User: Which surface of the target does this minibinder cover? The target is a Bacillota protein annotated for 4-methyl-5(B-hydroxyethyl)-thiazole monophosphate biosynthesis.

Target: MAKVLAFLADGLEDVEALAVIDLLRRARVETTTVSIKDDNLVTTSHGVMLHADKKFDEINFDEYDVLFLPGGGVGTENLFNCEKLKEKILEFDKAGKTLAAICAAPSVFGRMGLLKGKKATCYPGFEEQLLGATPTGERVVTDGNYITSKGMGTAIDLGLELIKVLVSEEKSEEIAKQVQYK

Starting binder: DEEKLKEAAEDAAEKVQVITDYFAERFAKLAENGSSPEAFKEALDQYLPYSRSVIITVFRVYGFNV

The predicted pose of the binder on its target:
């Protein structure tokens, strides 16, 4: 069973993080939330305080198959400024592991030059930060090991796409019905 | 070792080339449009940290202390 890391930074988008985590856990995909701070407490862009399961230095990255970045303007900048996280993004990319991001957060991958020649999507206005990509404007885009999505209103679409990729299309449809998305 | 260092350097060069090609095109468009010095500075302020970051990050992934 694939295992997921969801990275939490101050200023993250509340719903994007929680909807994806919720859907993955409903599908029994092990999902660990990771604070990039020296503190497990992370404050969202809308003032919700979240307690991450682990801090960055507590993670054995070899056990995990997916790296997920929630969005948020401030949250995305905090993720991009985290050098240790970018090292792991490159390690996951080199290993062909799954890299997922939503809203502004696809620009982390884009600014690292990792999306060249790929189709991707992001929050409107961030397309120029997807360096070398073809921005599609779609709600969710899967191209190779990269899965990107537009924003809060497409967070469930992203969670269902991850379930489809990591488990099966049948499980994804089951979860979509279970949560009343369809 | 020497082989790992060469691999890291080639990887870093490849990745920074993606960033460089994008910004080279952006600077050319700014020149064509007669854009202000502030527009050039804004583009440069993105290019430099992106390029610096990816080079350092690649070498660190290969085990070099930079």
């Amino acid at each position: 069973m694939a295992k997921v890391l969801a990275f939490l930074a101050d200023g993250l988008e509340d719903v994007e993080a929680l909807a994806v985590i919720d859907l993955l856990r409903r599908a029994r995909v092990e999902t660990t939330t990771v604070s990039i701070k020296d503190d497990n407490l992370v404050t969202t862009s809308h003032g919700v305080m979240l307690h991450a399961d682990k801090k960055f230095d507590e993670i054995n990255f070899d056990e995990y198959d997916v790296l997920f970045l929630p969005g948020g303007g401030v949250g995305t900048e905090n993720l991009f400024n985290c050098e240790k996280l970018k090292e792991k993004i490159l390690e996951f990319d080199k290993a062909g592991k799954t890299l997922a991001a939503i809203c502004a957060a696809p620009s982390v991958f884009g600014r690292m030059g990792l999306l060249k020649g790929k189709k991707a999507t992001c929050y409107p206005g961030f397309e120029e930060q997807l360096l070398g990509a073809t921005p599609t404007g779609e709600r969710v885009v899967t191209d190779g090991n990269y899965i990107t999505s537009k924003g809060m209103g497409t967070a469930i679409d992203l969670g269902l796409e991850l379930i489809k990729v990591l488990v099966s299309e049948e499980k994804s449809e089951e979860i979509a019905k279970q949560v009343q998305y369809k | 070792d020497e082989e790992k260092l060469k691999e890291a350097a080639e990887d870093a060069a490849e990745k920074v080339q993606v960033i460089t090609d994008y910004f080279a095109e952006r600077f050319a468009k700014l020149a064509e449009n007669g854009s202000s010095p502030e527009a050039f500075k804004e583009a440069l302020d993105q290019y430099l940290p992106y390029s610096r970051s990816v080079i350092i990050t690649v070498f660190r992934v290969y085990g070099f202390n930079v």

Expert: It covers helices and loops where target Phe80, Leu90 and Leu131 lie among charged residues, including Lys86, Glu87, Lys94 and Glu128. Two binder helices make the contacts. All structures and outcomes here are computed predictions, untested by experiment.

User: Taking the best design so far as the reference, what does V58Y do? Binder Val58, in helix 2, only grazes target Leu90.

Expert: The design ranks far lower. Tyr58 rests on Leu90 and binder Val54 gains target Met112, but binder Lys15 loses Leu90. The ring may be too bulky here.

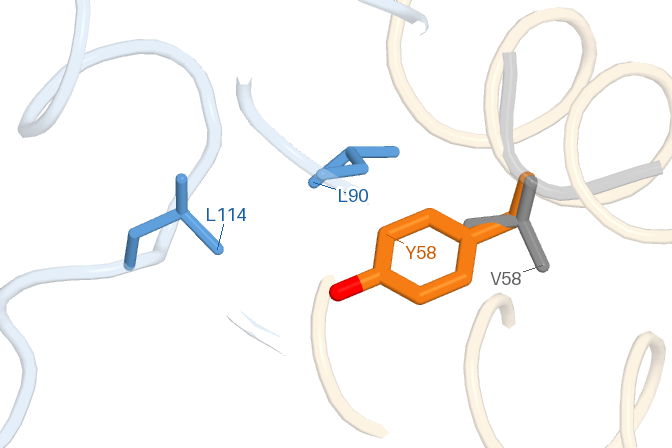
V58Y near target Leu90 and Leu114, with the old side chain gray, the new one orange and target residues blue. Each close-up shows one of several predicted models, with close polar atoms joined by dashes; the text follows the consensus of the predictions, so the two can differ.

User: And V18H+R60Y? Val18 in helix 1 lies against target Gly113 and Lys116, and Arg60 in helix 2 against target Glu87.

Expert: It scores far below the reference. The binder cannot be placed reliably, so contacts offer no explanation, and neither swap can be singled out.

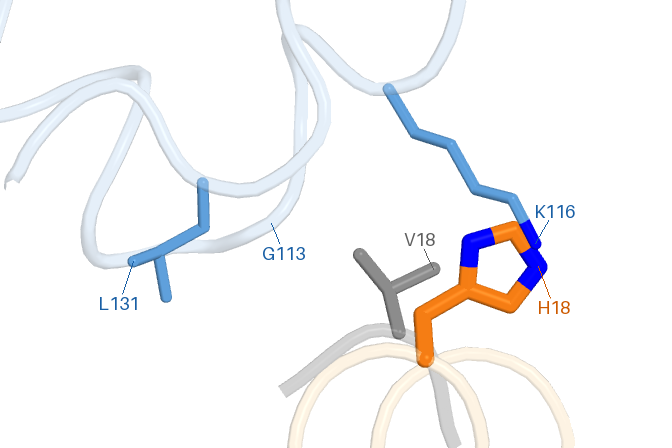
V18H, overlaid on the earlier pose, near target Gly113, Lys116 and Leu131.

User: What about V18W+V61W? Besides Val18, this changes helix 2's Val61, which touches target Glu87, Leu90 and Glu91.

Expert: It is predicted to bind far worse. No dependable arrangement emerges, perhaps because one or both tryptophans overfill the space a valine occupies.

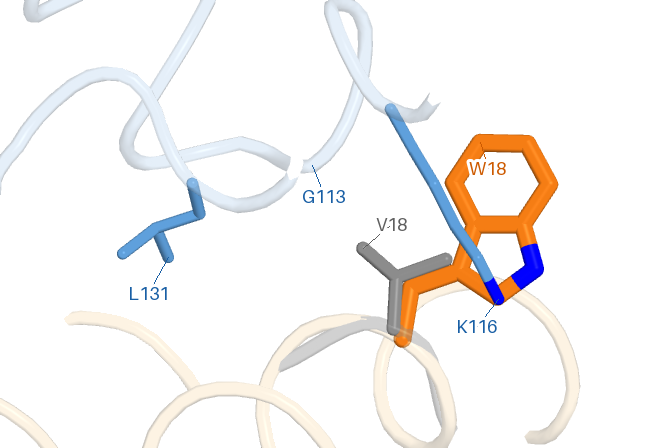
V18W beside target Gly113, Lys116 and Leu131.

User: How does D21Y+V58W fare? Asp21 in helix 1 just brushes target Lys116, as Val58 does target Leu90.

Expert: Much lower in rank, with the binder's placement uncertain. Crowding at position 58 would fit V58Y, though D21Y may contribute.

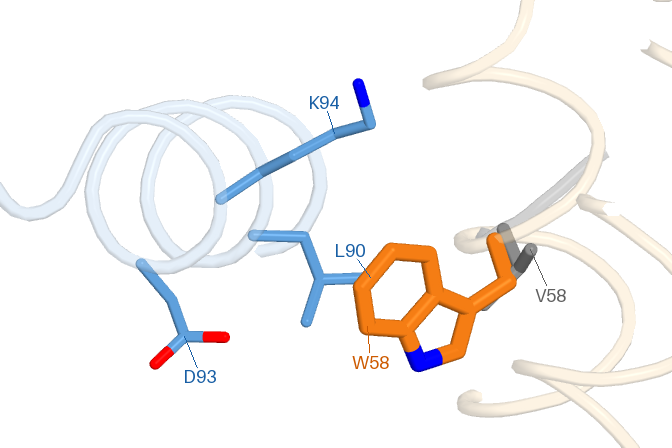
V58W beside target Leu90, Asp93 and Lys94.

User: What happens with Y22H? Tyr22 in helix 1 hydrogen-bonds to the backbone of target Glu128 and leans on target Leu131.

Expert: The modelled interaction gets stronger, making this the reference. His22 keeps both contacts and also nestles against Glu128. Binder Lys15 gains target Leu114, and binder Val18 gains Leu131, suggesting that the smaller ring lets helix 1 settle closer.

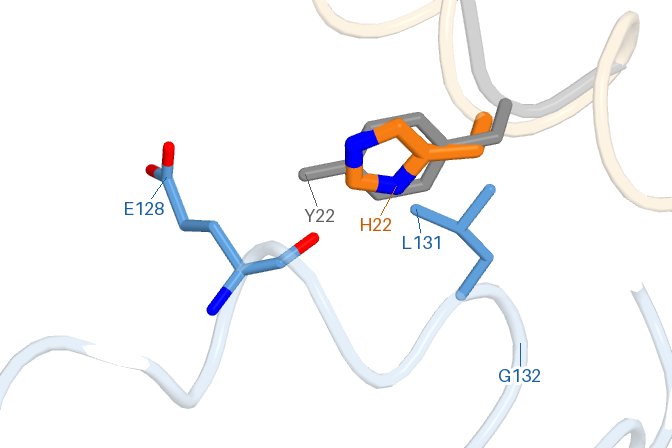
Y22H beside target Glu128, Leu131 and Gly132.

User: And I19W? Ile19 in helix 1 also touches target Leu131.

Expert: This ranks far below the reference. There is no trustworthy pose to inspect, but an indole may be too large to fit against that loop.

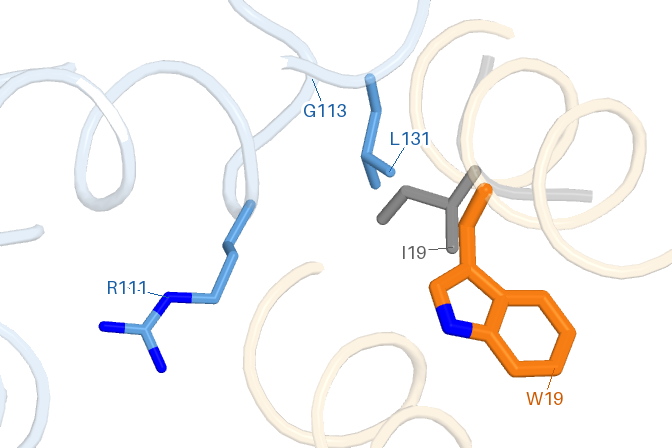
I19W near target Arg111, Gly113 and Leu131.

User: What does Y50Q do? Tyr50 in helix 2 sits against target Phe80 and Arg111.

Expert: The modelled interaction gets weaker. Gln50 still touches Arg111 and hydrogen-bonds to its backbone, but leaves Phe80. Hydrogen bonds from binder His22 to target Glu128 and binder Tyr62 to target Lys94 also disappear. A polar contact seems a poor substitute for covering Phe80.

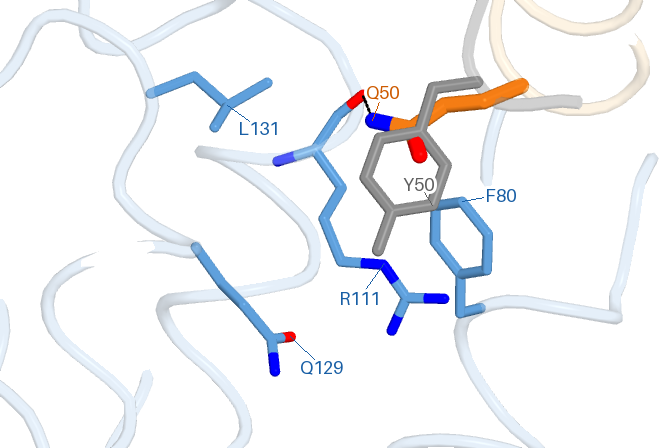
Y50Q near target Phe80, Arg111, Gln129 and Leu131.

User: How about K15P+E42K? Lys15 in helix 1 contacts target Leu90 and Leu114, while Glu42 in helix 2 has no lasting target partner.

Expert: The pair scores below the reference. Pro15 touches target Gly113 instead, and Lys42 stays unengaged. Binder Asp11 gains a salt bridge to target Lys94, but binder His22 loses its hydrogen bond. Proline may distort the helix, although its effect is not isolated.

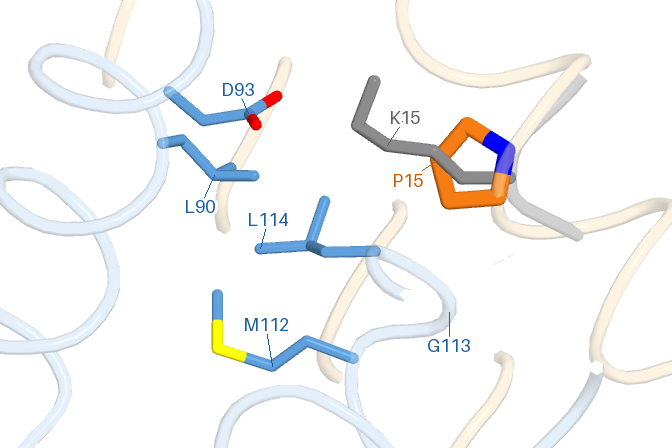
K15P near target Leu90, Gly113 and Leu114.

User: And R26K+P49E? Arg26 in helix 1 skims target Glu128, and Pro49 in helix 2 makes no consistent target contact.

Expert: This design ranks higher and becomes the reference. Lys26 lies against Glu128 and forms a salt bridge, while Glu49 grazes target Phe80 and Asn81. The charge pairing, the removal of a helical proline, or both could be responsible.

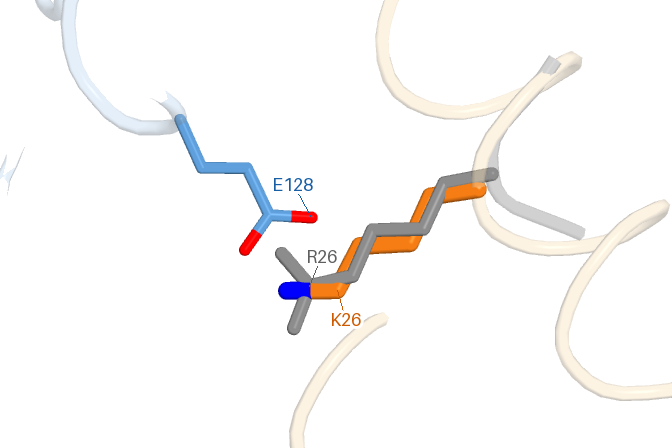
R26K beside target Glu128.

User: What of A13G+Y50L? Ala13 in helix 1 has no regular target partner, and Tyr50 now touches target Phe80, Arg111 and Leu131.

Expert: It scores about level, so the reference stays. Gly13 adds no contact. Leu50 loses Leu131 but keeps Phe80 and Arg111, which is apparently enough.

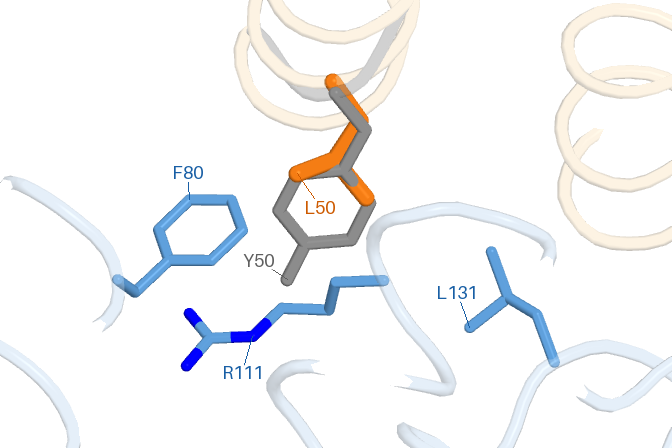
Y50L beside target Phe80, Arg111 and Leu131.

User: And K29R+Y50L? That pairs the same Tyr50 swap with one at Lys29, a helix 1 residue without stable target contact.

Expert: The ranking hardly moves, and neither swap is kept. Leu50 behaves as before. Arg29 forms a salt bridge with target Glu128, possibly adding little because binder Lys26 already pairs with it.

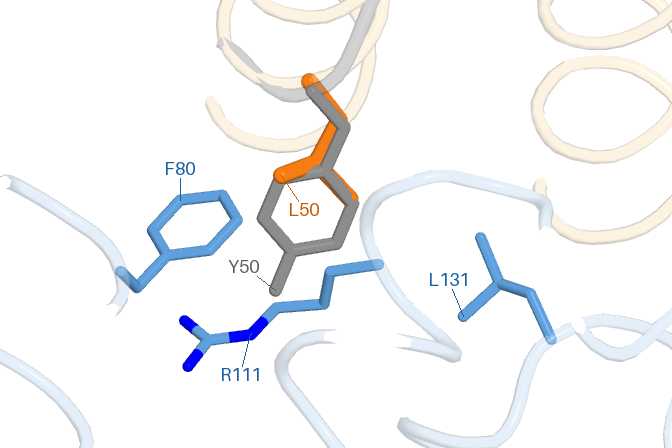
Y50L with target Phe80, Arg111 and Leu131.

User: What does Y50G+R60D give? Tyr50 has those same partners, and Arg60 now both touches target Glu87 and forms a salt bridge with it.

Expert: Predicted binding is far worse, and no reliable pose remains. Glycine strips away the side chain covering target Phe80, while aspartate could repel Glu87. Either might account for the drop.

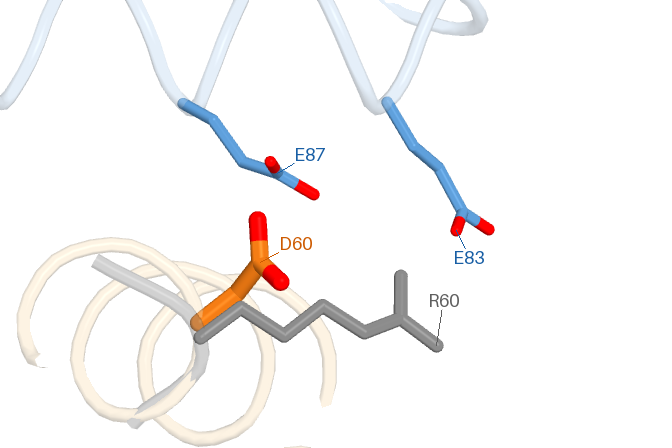
R60D, overlaid on the earlier pose, near target Glu83 and Glu87.

User: How about K15A+K26Y? Lys15 lies along target Leu90 and Leu114, and Lys26 pairs with target Glu128.

Expert: It ranks lower. Ala15 has no persistent contact, and Tyr26 scarcely reaches Glu128. Lysine offers both a hydrocarbon stem and a charged tip, so lost packing, the lost salt bridge, or both may matter.

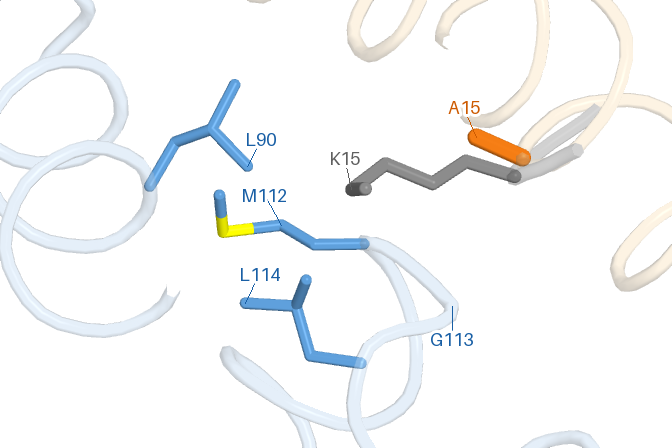
K15A near target Leu90, Met112, Gly113 and Leu114.

User: And V58S? In the current reference, Val58 rests against target Leu90.

Expert: The design is predicted to bind worse. Ser58 only brushes Leu90, and binder Val54 loses its contact with target Met112. Together with the aromatic swaps, this suggests that the position suits a modest hydrophobic side chain.

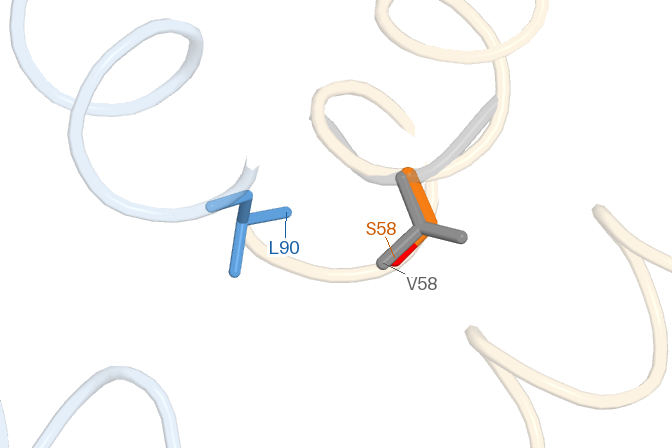
V58S beside target Leu90.

User: What does Y50L do alone? Tyr50 still lies against target Phe80, Arg111 and Leu131.

Expert: It ranks about even with the reference, which keeps its tyrosine. Leu50 again holds Phe80 and Arg111 and gives up Leu131. Hydrophobic cover seems to matter more here than an aromatic ring, and the matching outcomes suggest that A13G and K29R have little effect.

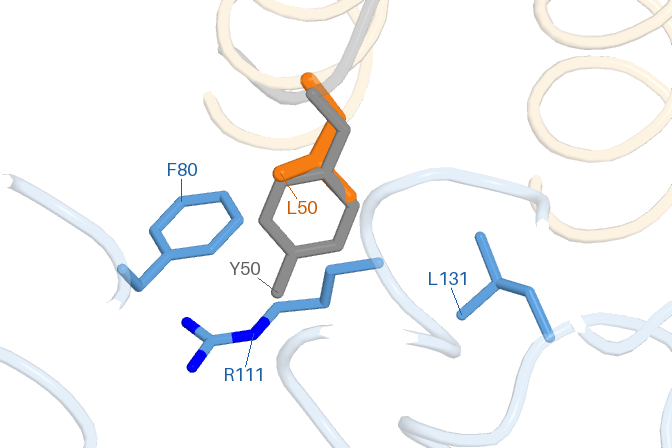
Y50L near target Phe80, Arg111 and Leu131.

User: What about D11L+T57I? Asp11 in helix 1 has no settled target contact, while Thr57 in helix 2 touches target Lys86, Glu87 and Leu90.

Expert: It scores above the reference and replaces it. Leu11 reaches Leu90, and Ile57 keeps threonine's partners while adding target Glu83. Binder Lys15 loses Leu90, and binder Val54 loses target Met112. More hydrophobic cover around Leu90 plausibly outweighs those losses, though the swaps' shares are unknown.

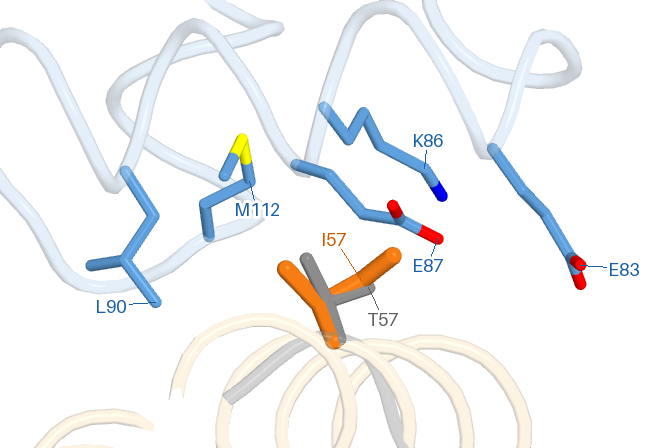
T57I beside target Glu83, Lys86, Glu87, Leu90 and Met112.

User: Which design ranks highest overall?

Expert: The one carrying Y22H+R26K+P49E+D11L+T57I. It ranks far above the start, and its interface is predicted with confidence.

Final binder: DEEKLKEAAELAAEKVQVITDHFAEKFAKLAENGSSPEAFKEALDQYLEYSRSVIIIVFRVYGFNV

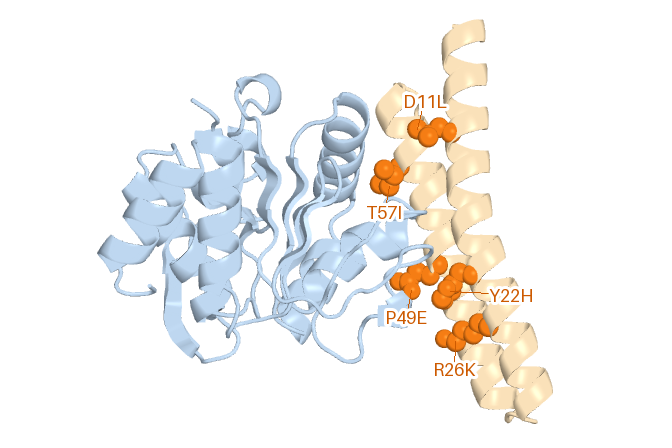
The whole final complex, with the target pale blue, the binder pale orange and the side chains that differ from the start as orange spheres.

User: What does this target want from a binder?

Expert: The predictions favor moderately sized hydrophobic side chains over its exposed leucines: binder Leu11, Ile57, Val58 and Val61 around target Leu90, and binder Val18 and Ile19 on target Leu131. Beside Leu131, binder position 22 does better with histidine than tyrosine. Either tyrosine or leucine at binder position 50 covers target Phe80.

Around these patches, the favored design pairs binder Lys26 with target Glu128, and binder Arg60 with target Glu83 and Glu87. Binder Ser53 and Tyr62 hydrogen-bond to target Lys86 and Lys94, respectively, and binder Lys15 rests on target Leu114.

The predictions argue against large aromatics at binder positions 19 and 58, glutamine at 50 and serine at 58. Rings at 18, 26, 60 or 61, proline or alanine at 15, glycine at 50 and aspartate at 60 also look unfavorable, though that evidence comes only from paired swaps.